# An antibody Fv against integration host factor subunit alpha

The surface this antibody covers runs from the end of a helix, through a short loop, onto β-strands rich in charged side chains. It belongs to integration host factor subunit alpha from Thermodesulfobacteriota, part of a DNA-bending protein. All structures and binding outcomes here are computed predictions, not laboratory measurements.

Target sequence: MTLTKADIVEKVYAAHGRMTRIQAVEAVEAFLRLSKSTLIEGSNLRLSGFGKFNIRDKNPRRGRNPKTGDDLTLDARRVVTFKPSGKLKAKINEGS

Starting Fv: VH: QVQLQQSDAELVKPGASVKISCKASGYTFTDHAMHWVKQKPEQGLEWIGYIDPDDGYTKYNEKFKGKATLTADKSSSTAYMQLNSLTSEDSAVYFCKMAAFYYWGQGTTLTVSS VL: DIVMTQSQKFMSTSLGNRVSVTCKASQNIDDVLAWFQQKPGQSPKTLIYSASRRFSGVPDRFTGSGSGTDFTLTINNVQSEDLAEYFCQQYISRSYTFGGGTKLEIK

In silico complex, binder last:
């Protein structure tokens, strides 16, 4: 079972009796928007006890067209990386 | 308060190398990439590259590969840019900048002359 | 690389007027654009990010607009301290290119 944005909204709504469902949607969407902009700006998204996200700008890579065999250059890209906190690592490895 | 304090102006001869420093304070140094920018009169601003001080990852503008080398020292919260094989074309003001646009250092003027 | 073009190199205005500085990107950059102010003899300062959001401490008379390829910095009620050069910068791509700048003169 996959936890979705909609599931998170429902949990936020359920946890806060004074919040409307619309406000819960807006809160979750604001968090995602801020997270995206932070990474694009070249800042780390650090969530204490969970981990740290950051962006990397990758160089173009050489590849092959699988249909023709011709050389091609894969466009440079941005990727997001994640480094788990020590607390998260310990939690995931519990019971070893 | 965020502050980026750069090293003093440099006057150097062609062929030499120089290392410009940028000391950060007022924020967690390892949470933000440090960018470097070159400014010449009449030619505007050029992005040189950035370093992530957390793990040392660097990305360079292709124009500056081989010319600039970016490093960072977590313990002193200081970023460095070394410029090699200096020519008169390297005479400029150089800025460090926190992340893509947050805060700028005061600039370091480099003059390369005979 | 994404080319950022500021077609007006110089602009002249009077105190209290409204002036608009334009910036054009060679391809779509969504709203991932910043504006900087550089006063004579000083380092740049950030005015606007995300095309329209004012950075901390920036007066309300500075507004940014646009998305895609066409962007505008508007300065309302121009003050004498607004004498500066204004630059746009895209930060959507790995090249982080700047516009050529627009120098604002105040008569």
């Amino acid at each position: 079972m996959t936890l979705t944005k909609a599931d998170i909204v429902e949990k936020v709504y359920a946890a806060h009796g004074r919040m409307t469902r619309i406000q819960a949607v807006e809160a979750v969407e604001a968090f995602l928007r801020l997270s995206k902009s932070t990474l694009i700006e070249g800042s780390n998204l650090r969530l204490s006890g969970f981990g740290k996200f950051n962006i990397r700008d990758k160089n173009p890579r050489r590849g092959r067209n699988p249909k023709t065999g011709d050389d091609l250059t894969l466009d440079a890209r941005r990727v997001v990386t994640f480094k788990p906190s020590g607390k998260l690592k310990a939690k995931i490895n519990e019971g070893s | 308060q965020v502050q980026l304090q750069q090293s003093d102006a440099e006057l150097v001869k062609p062929g030499a190398s120089v290392k410009i420093s940028c000391k950060a304070s007022g924020y967690t140094f390892t949470d933000h990439a440090m960018h470097w920018v070159k400014q010449k009169p009449e030619q505007g601003l050029e992005w040189i590259g950035y370093i992530d001080p957390d793990d040392g990852y660097t990305k360079y503008n292709e124009k500056f590969k081989g010319k600039a080398t970016l490093t960072a020292d977590k313990s002193s919260s200081t970023a460095y840019m070394q410029l090699n094989s200096l020519t008169s074309e390297d005479s400029a003001v150089y800025f460090c900048k926190m992340a893509a646009f947050y805060y700028w250092g005061q600039g370091t003027t480099l003059t390369v002359s005979s | 690389d994404i080319v950022m073009t500021q077609s007006q190199k110089f602009m002249s205005t009077s105190l209290g007027n409204r002036v608009s500085v334009t910036c054009k990107a060679s391809q779509n950059i969504d709203d991932v654009l910043a504006w900087f102010q550089q006063k004579p003899g000083q380092s740049p300062k950030t005015l606007i990010y995300s095309a329209s959001r004012r950075f901390s401490g920036v007066p309300d008379r500075f507004t940014g607009s646009g998305s895609g390829t066409d962007f505008t910095l508007t300065i309302n009620n121009v003050q004498s301290e607004d004498l500066a050069e204004y630059f746009c910068q895209q930060y959507i791509s790995r090249s982080y290119t700047f516009g050529g700048g627009t120098k604002l003169e105040i008569k």

Numbering is sequential along each chain. Antibody residues carry the prefix VH or VL, and unprefixed residues are the target's. Each trial modifies the parent sequence, meaning the best design so far.

## Trial 1: VH A33Q and VL Y96L

VH A33 makes a backbone hydrogen bond with G42, while VL Y96 hydrogen-bonds to D57 and R78. With both swapped, the design scores far above the start and becomes the parent sequence.

The glutamine keeps the backbone bond and also packs against G42, whose lack of a side chain may leave room. The leucine makes no lasting contact, and VL Y91 loses a backbone bond to R78. However, VH D52 gains hydrogen bonds to N44 and N54, and VH D31 a salt bridge with K52. Better seating of VH may explain the gain, though neither swap is tested alone.

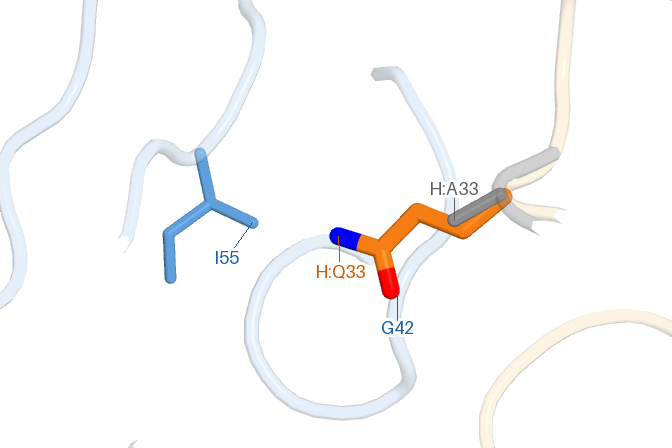
VH A33Q near G42 and I55, with the old side chain gray, the new one orange and target residues blue. Only one of the repeated predictions is pictured each time, with dashes for its possible hydrogen bonds; the text follows the consensus of the predictions, so the two can differ.

## Trial 2: VH Y57F and VL R94T

VH Y57 rests on R56 and hydrogen-bonds to the D57 backbone; VL R94 lies against D57 and A76 through R78. The variant scores about level with the parent sequence, which stays.

Phenylalanine packs on R56 and D57, and threonine hydrogen-bonds to D57 while still touching R78. The tyrosine hydroxyl and the arginine charge appear dispensable, unless opposing effects cancel.

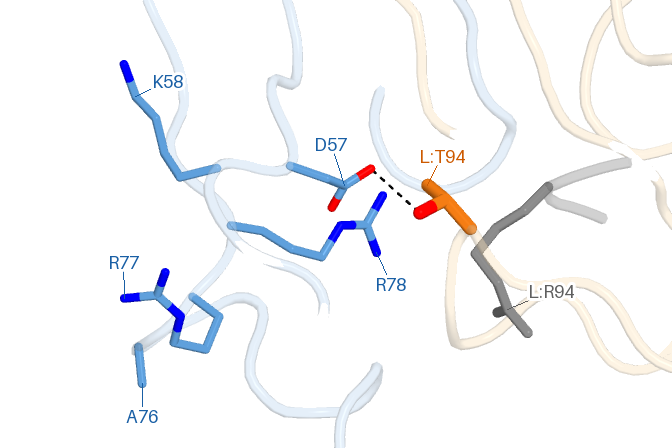
VL R94T beside D57, K58 and A76 through R78.

## Trial 3: VH D52E and VH Y102H

VH D52 bonds to N44 and N54 and forms a salt bridge with R56. VH Y102 hydrogen-bonds to E41 and S43. The pair of swaps is predicted to bind more weakly.

Glutamate retains only the N54 bond, and histidine holds E41 but not S43. Either loss could loosen the grip on the target's loop.

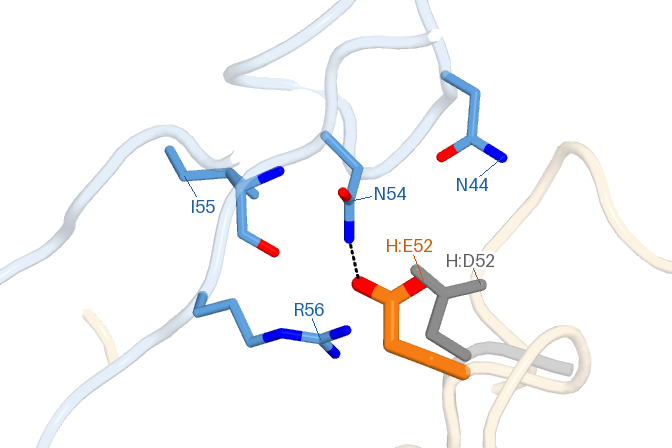
VH D52E among N44, N54, I55 and R56.

## Trial 4: VH D52E and VH Y57K

Both VH D52 and VH Y57 lie against R56, the first also reaching N44 and N54, the second the D57 backbone. The calculation disfavors replacing them in this way.

Neither new side chain does more than graze the strand. Lysine also brings positive charge near R56, probably a poor substitute for a flat ring.

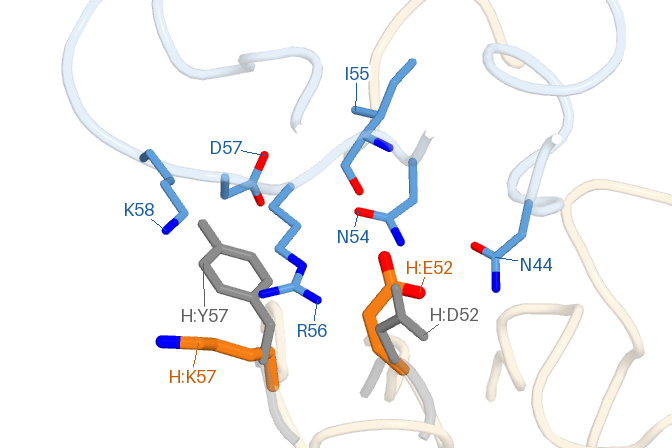
VH D52E and VH Y57K with N44 and N54 through K58.

## Trial 5: VH Q33R and VH D52E

VH Q33 sits on G42, and VH D52 links N44, N54 and R56. This variant scores below the parent sequence.

Arginine keeps the G42 contacts and reaches the I55 backbone. Glutamate preserves the R56 salt bridge but loses both asparagines, suggesting that the right charge cannot make up for an extra methylene.

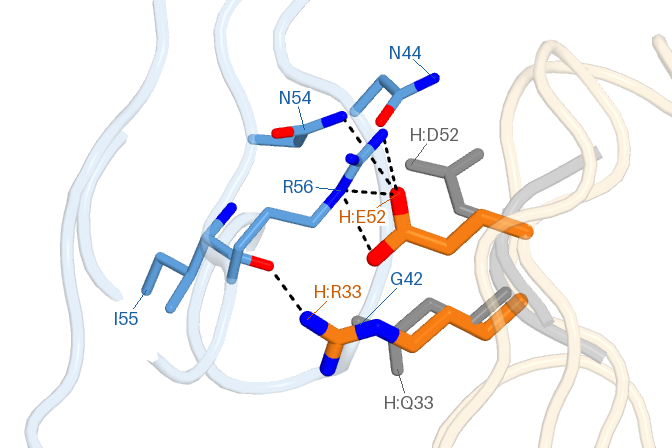
VH Q33R and VH D52E near G42, N44, N54, I55 and R56.

## Trial 6: VH A100R and VL Y49L

VH A100 packs against E41 and shares a backbone hydrogen bond with it; framework residue VL Y49 only brushes E41. After these swaps the design is far less likely to bind, by the model.

The arginine adds a bond to the I40 backbone and a salt bridge with D57, but approaches the like-charged R78. The leucine remains peripheral, while VL Y91 loses its packing on E41. Crowding and repulsion may outweigh the added contacts.

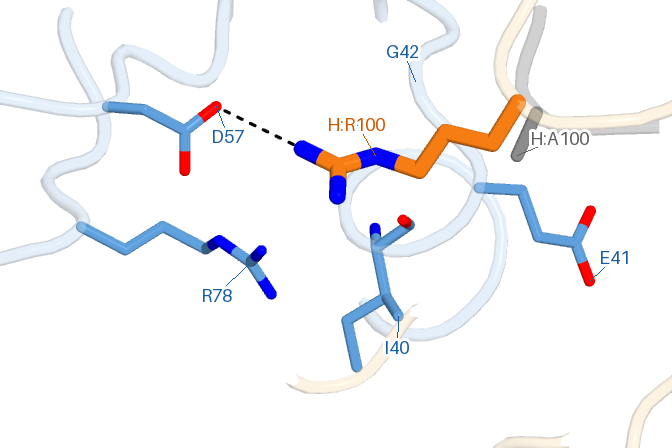
VH A100R with I40, E41, G42, D57 and R78.

## Trial 7: VH D52E and VH D54Y

Alongside VH D52 and its contacts with N44, N54 and R56, VH D54 pairs with K52 and K83 and bonds to N54. Predicted binding is worse.

Tyrosine packs on both lysines and hydrogen-bonds to K83, but cannot form salt bridges. Glutamate keeps only its bridge to R56. Neither now bonds to N54, so this patch seems better served by short polar side chains.

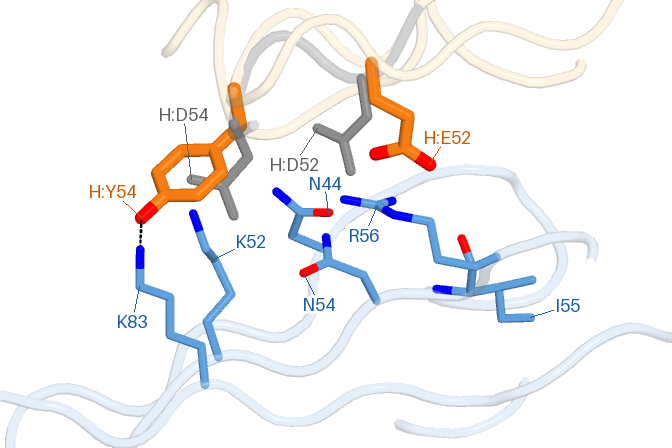
VH D52E and VH D54Y facing N44, K52, N54, R56 and K83.

## Trial 8: VH Q33E and VH A100S

VH Q33 and VH A100 hold G42 and E41, respectively, through backbone bonds and packing. The variant is disfavored by the calculation.

Those contacts survive, and serine adds a bond to the E41 backbone. Elsewhere, the links from VH D31 to K52, VH Y50 to D57 and VH D52 to N44 disappear. A new negative charge in the interface may disturb its neighbors, but the serine could also contribute.

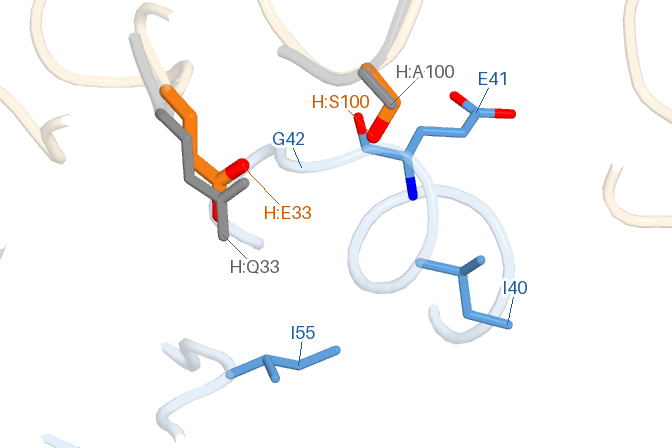
VH Q33E and VH A100S beside I40, E41, G42 and I55.

## Trial 9: VH D52N, VL D30G and VL R94M

VH D52 engages N44, N54 and R56, VL D30 has no lasting target contact, and VL R94 spans D57 and A76 through R78. The triple swap is predicted to bind more tightly and becomes the parent sequence.

Asparagine gives up R56 but keeps the N44 bond that glutamate loses every time, hinting that length matters more than charge here. VH D55 picks up N54, and VH Y50 bonds to the D57 backbone. Methionine packs on D57 and R78, perhaps benefiting from having no charge beside that arginine. The glycine stays out of contact, and credit cannot be divided among the three.

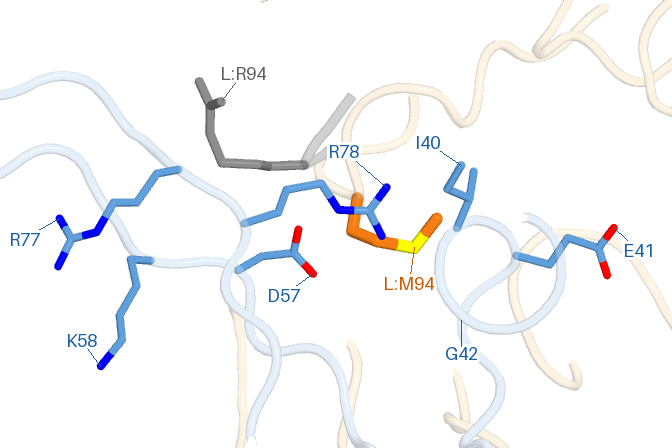
VL R94M near D57, K58, R77 and R78.

## Trial 10: VH A99G, VL I92Y and VL M94R

VH A99 skims E41 through S43, VL I92 bonds through its backbone to R78, and VL M94 packs on D57 and R78. The result scores below the parent sequence.

Glycine remains marginal, tyrosine loses the backbone bond, and the restored arginine packs only on D57. A looser hold on R78 is a plausible cause.

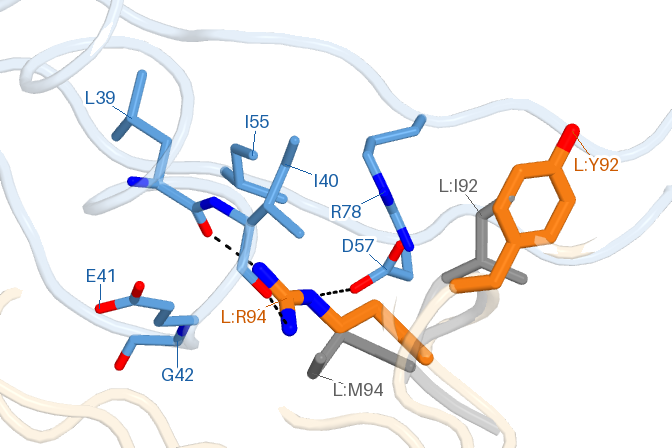
VL I92Y and VL M94R with I40, D57 and R78.

## Trial 11: VL V32T and VL S95P

VL V32 lightly touches I40, and VL S95 makes no persistent contact. The calculation favors this variant, and it is carried forward as the parent sequence.

Neither new residue adds a direct contact, but VL Y91 regains its backbone bond to R78. Proline restricts backbone motion and may steady CDR-L3, although the threonine's share is unknown.

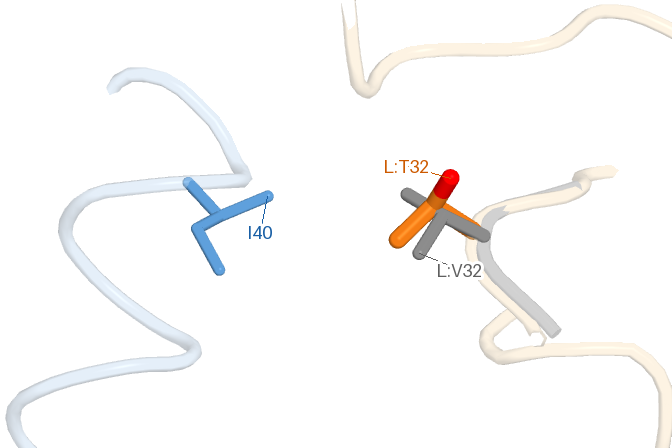
VL V32T next to I40.

## Trial 12: VH F101Q, VL Y49H and VL I92W

VH F101 packs on E41, VL Y49 grazes it, and the VL I92 backbone bonds to R78. This combination is predicted to bind worse.

Glutamine and histidine roughly preserve the E41 contacts. With tryptophan present, both VL W92 and VL Y91 lack their backbone bonds to R78, so a bulky ring may distort this loop.

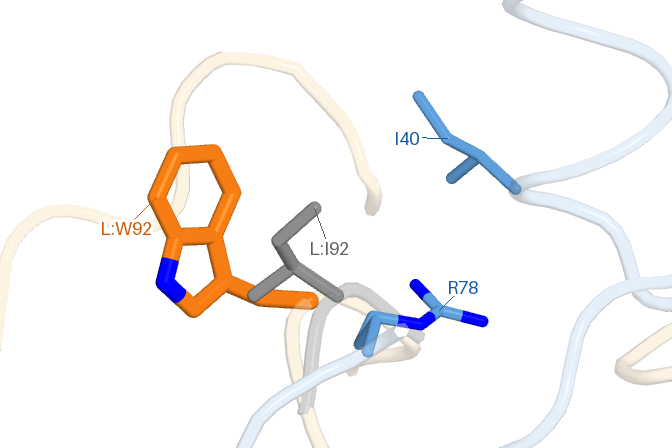
VL I92W near I40 and R78.

## Trial 13: VH D54E and VH Y57S

VH D54 pairs with K52 and bonds to N54, while VH Y57 covers R56 and bonds to the D57 backbone. By the model, the swaps make binding less likely.

Glutamate keeps K52 but trades N54 for N44, and VH D55 also loses N54. Serine hardly reaches R56. Both the altered bonding and the missing ring could be costly.

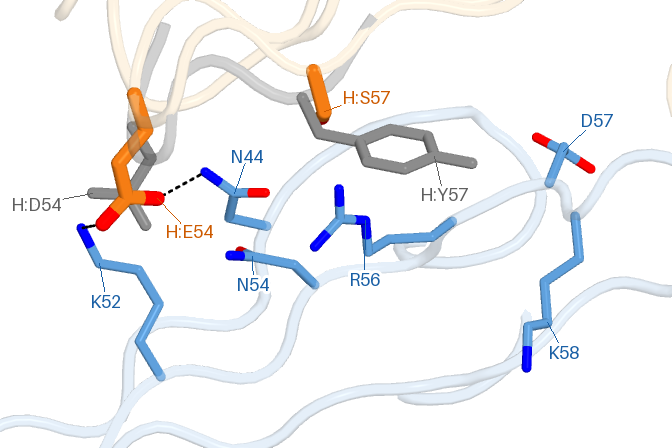
VH D54E and VH Y57S with N44, K52, N54, R56 and D57.

## Trial 14: VH Y57E and VH F101N

The rings of VH Y57 and VH F101 lie on R56 and E41, respectively. Exchanging them gives a design predicted to bind more weakly.

Glutamate packs on R56 and forms a salt bridge with it, but loses the D57 backbone bond. Asparagine scarcely meets E41. The new charge pair apparently does not repay the loss of the rings.

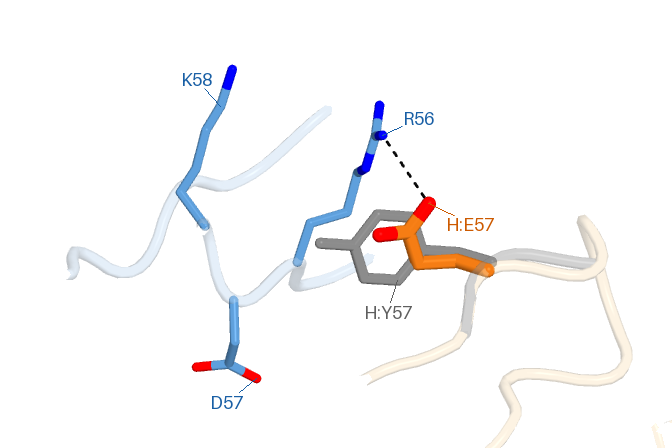
VH Y57E beside R56, D57 and K58.

## Trial 15: VH D55K, VH Y57R and VL I92S

VH D55 bonds to N54 and pairs with R56, VH Y57 packs on R56, and VL I92 holds R78. The variant scores far below the parent sequence.

Lysine places like charge beside R56, and arginine keeps the D57 backbone bond without the packing. Serine loses touch with the target, and both VH T30 and VH N52 release N44. Repulsion at R56 is a likely contributor.

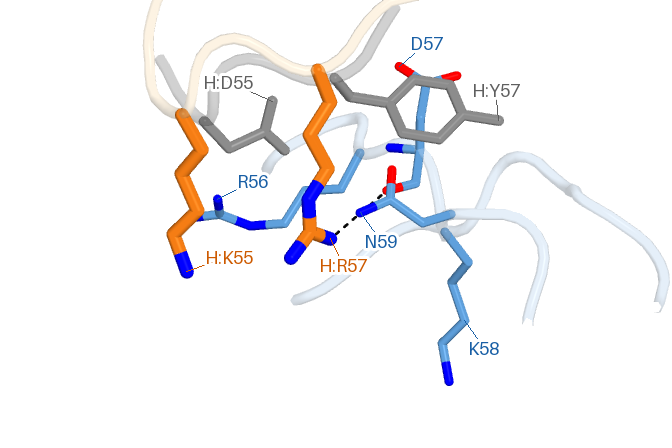
VH D55K and VH Y57R near R56 through N59, with the old binder laid onto the new pose.

## Trial 16: VH H32Y and VL M94H

VH H32 hydrogen-bonds to S43, and VL M94 rests against D57. The calculation disfavors the pair.

Tyrosine packs on S43 without bonding to it. The new histidine adds a bond to D57, but VL Y91 loses its E41 packing and its R78 bond. These losses may outweigh the addition.

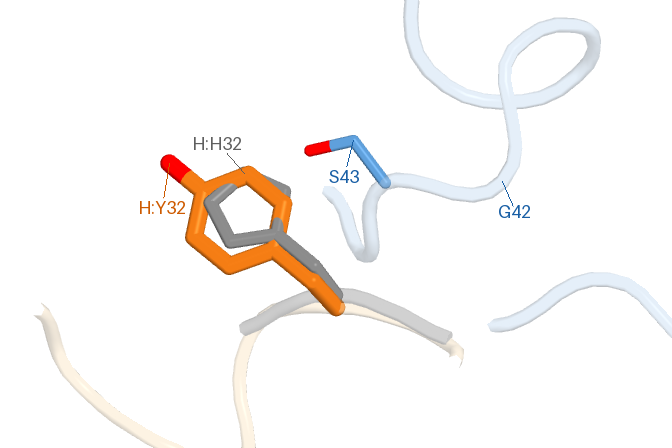
VH H32Y beside G42 and S43.

## Trial 17: VH D55A, VH A100D and VL Y91D

VH D55 engages N54 and R56, VH A100 lies against E41, and VL Y91 packs on I40 and E41 while bonding to R78. This design is far less likely to bind, by the model.

No reliable placement emerges, so new contacts cannot be assigned. In the parent sequence's geometry, the swaps would remove a salt bridge and put aspartates beside the acidic E41, both presumably unfavorable.

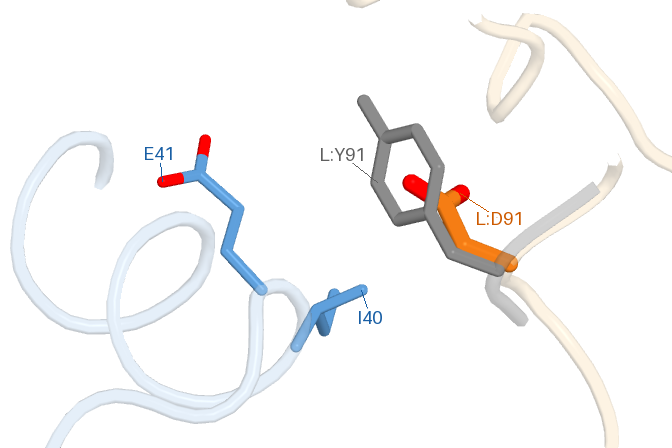
VL Y91D near I40 and E41, with the variant laid onto the earlier design's pose.

## Trial 18: VH F101I and VL Y49F

VH F101 packs on E41, which VL Y49 only brushes. Predicted binding is essentially unchanged, and the parent sequence stays.

Both replacements preserve those contacts. Hydrophobic bulk may suffice at VH 101, even without a ring.

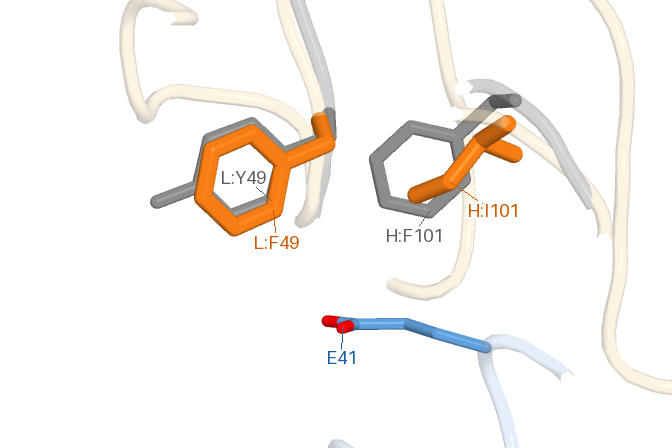
VH F101I and VL Y49F around E41.

## What this target wants from a binder

The best design comes from trial 11 and scores far above the start, with a confidently modelled interface. It carries VH A33Q and D52N, and VL D30G, V32T, R94M, S95P and Y96L.

Final Fv: VH: QVQLQQSDAELVKPGASVKISCKASGYTFTDHQMHWVKQKPEQGLEWIGYINPDDGYTKYNEKFKGKATLTADKSSSTAYMQLNSLTSEDSAVYFCKMAAFYYWGQGTTLTVSS VL: DIVMTQSQKFMSTSLGNRVSVTCKASQNIGDTLAWFQQKPGQSPKTLIYSASRRFSGVPDRFTGSGSGTDFTLTINNVQSEDLAEYFCQQYISMPLTFGGGTKLEIK

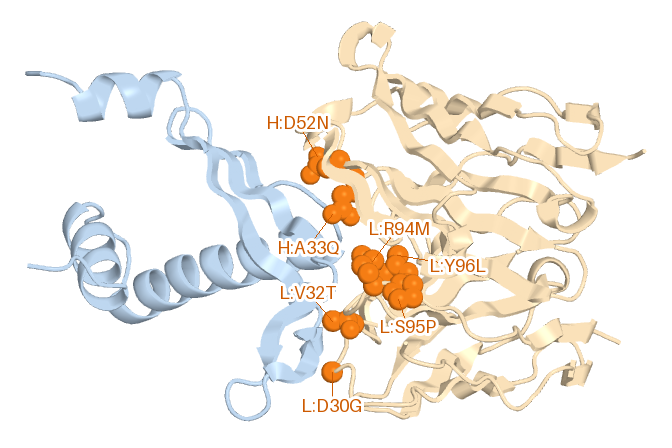
The final complex, with the target pale blue, the binder pale orange and side chains that differ from the start as orange spheres.

Because the swaps come in groups, preferences at single positions are inferences. Along E41 through N44, the predictions favor backbone bonds from VH T30, D31, Q33 and A100, supported by side-chain bonds from VH H32 and Y102. They prefer glutamine at VH 33, small alanine at VH 100 and a hydrophobic side chain at VH 101.

On the strands, they favor short, neutral asparagine at VH 52, aspartates at VH 54 and 55 facing K52 and R56, and an aromatic ring at VH 57. VH Y50, VH K59 and VL M94 surround D57. VL Y91 covers I40 and E41 and joins VL I92 in holding R78 through the backbone, possibly helped by VL P95.

The predictions argue against glutamate at VH 52, positive charge beside R56, added acids beside E41, arginine at VH 100, and large rings or serine at VL 92. An extra salt bridge is no assurance of better predicted binding when the existing fit suffers.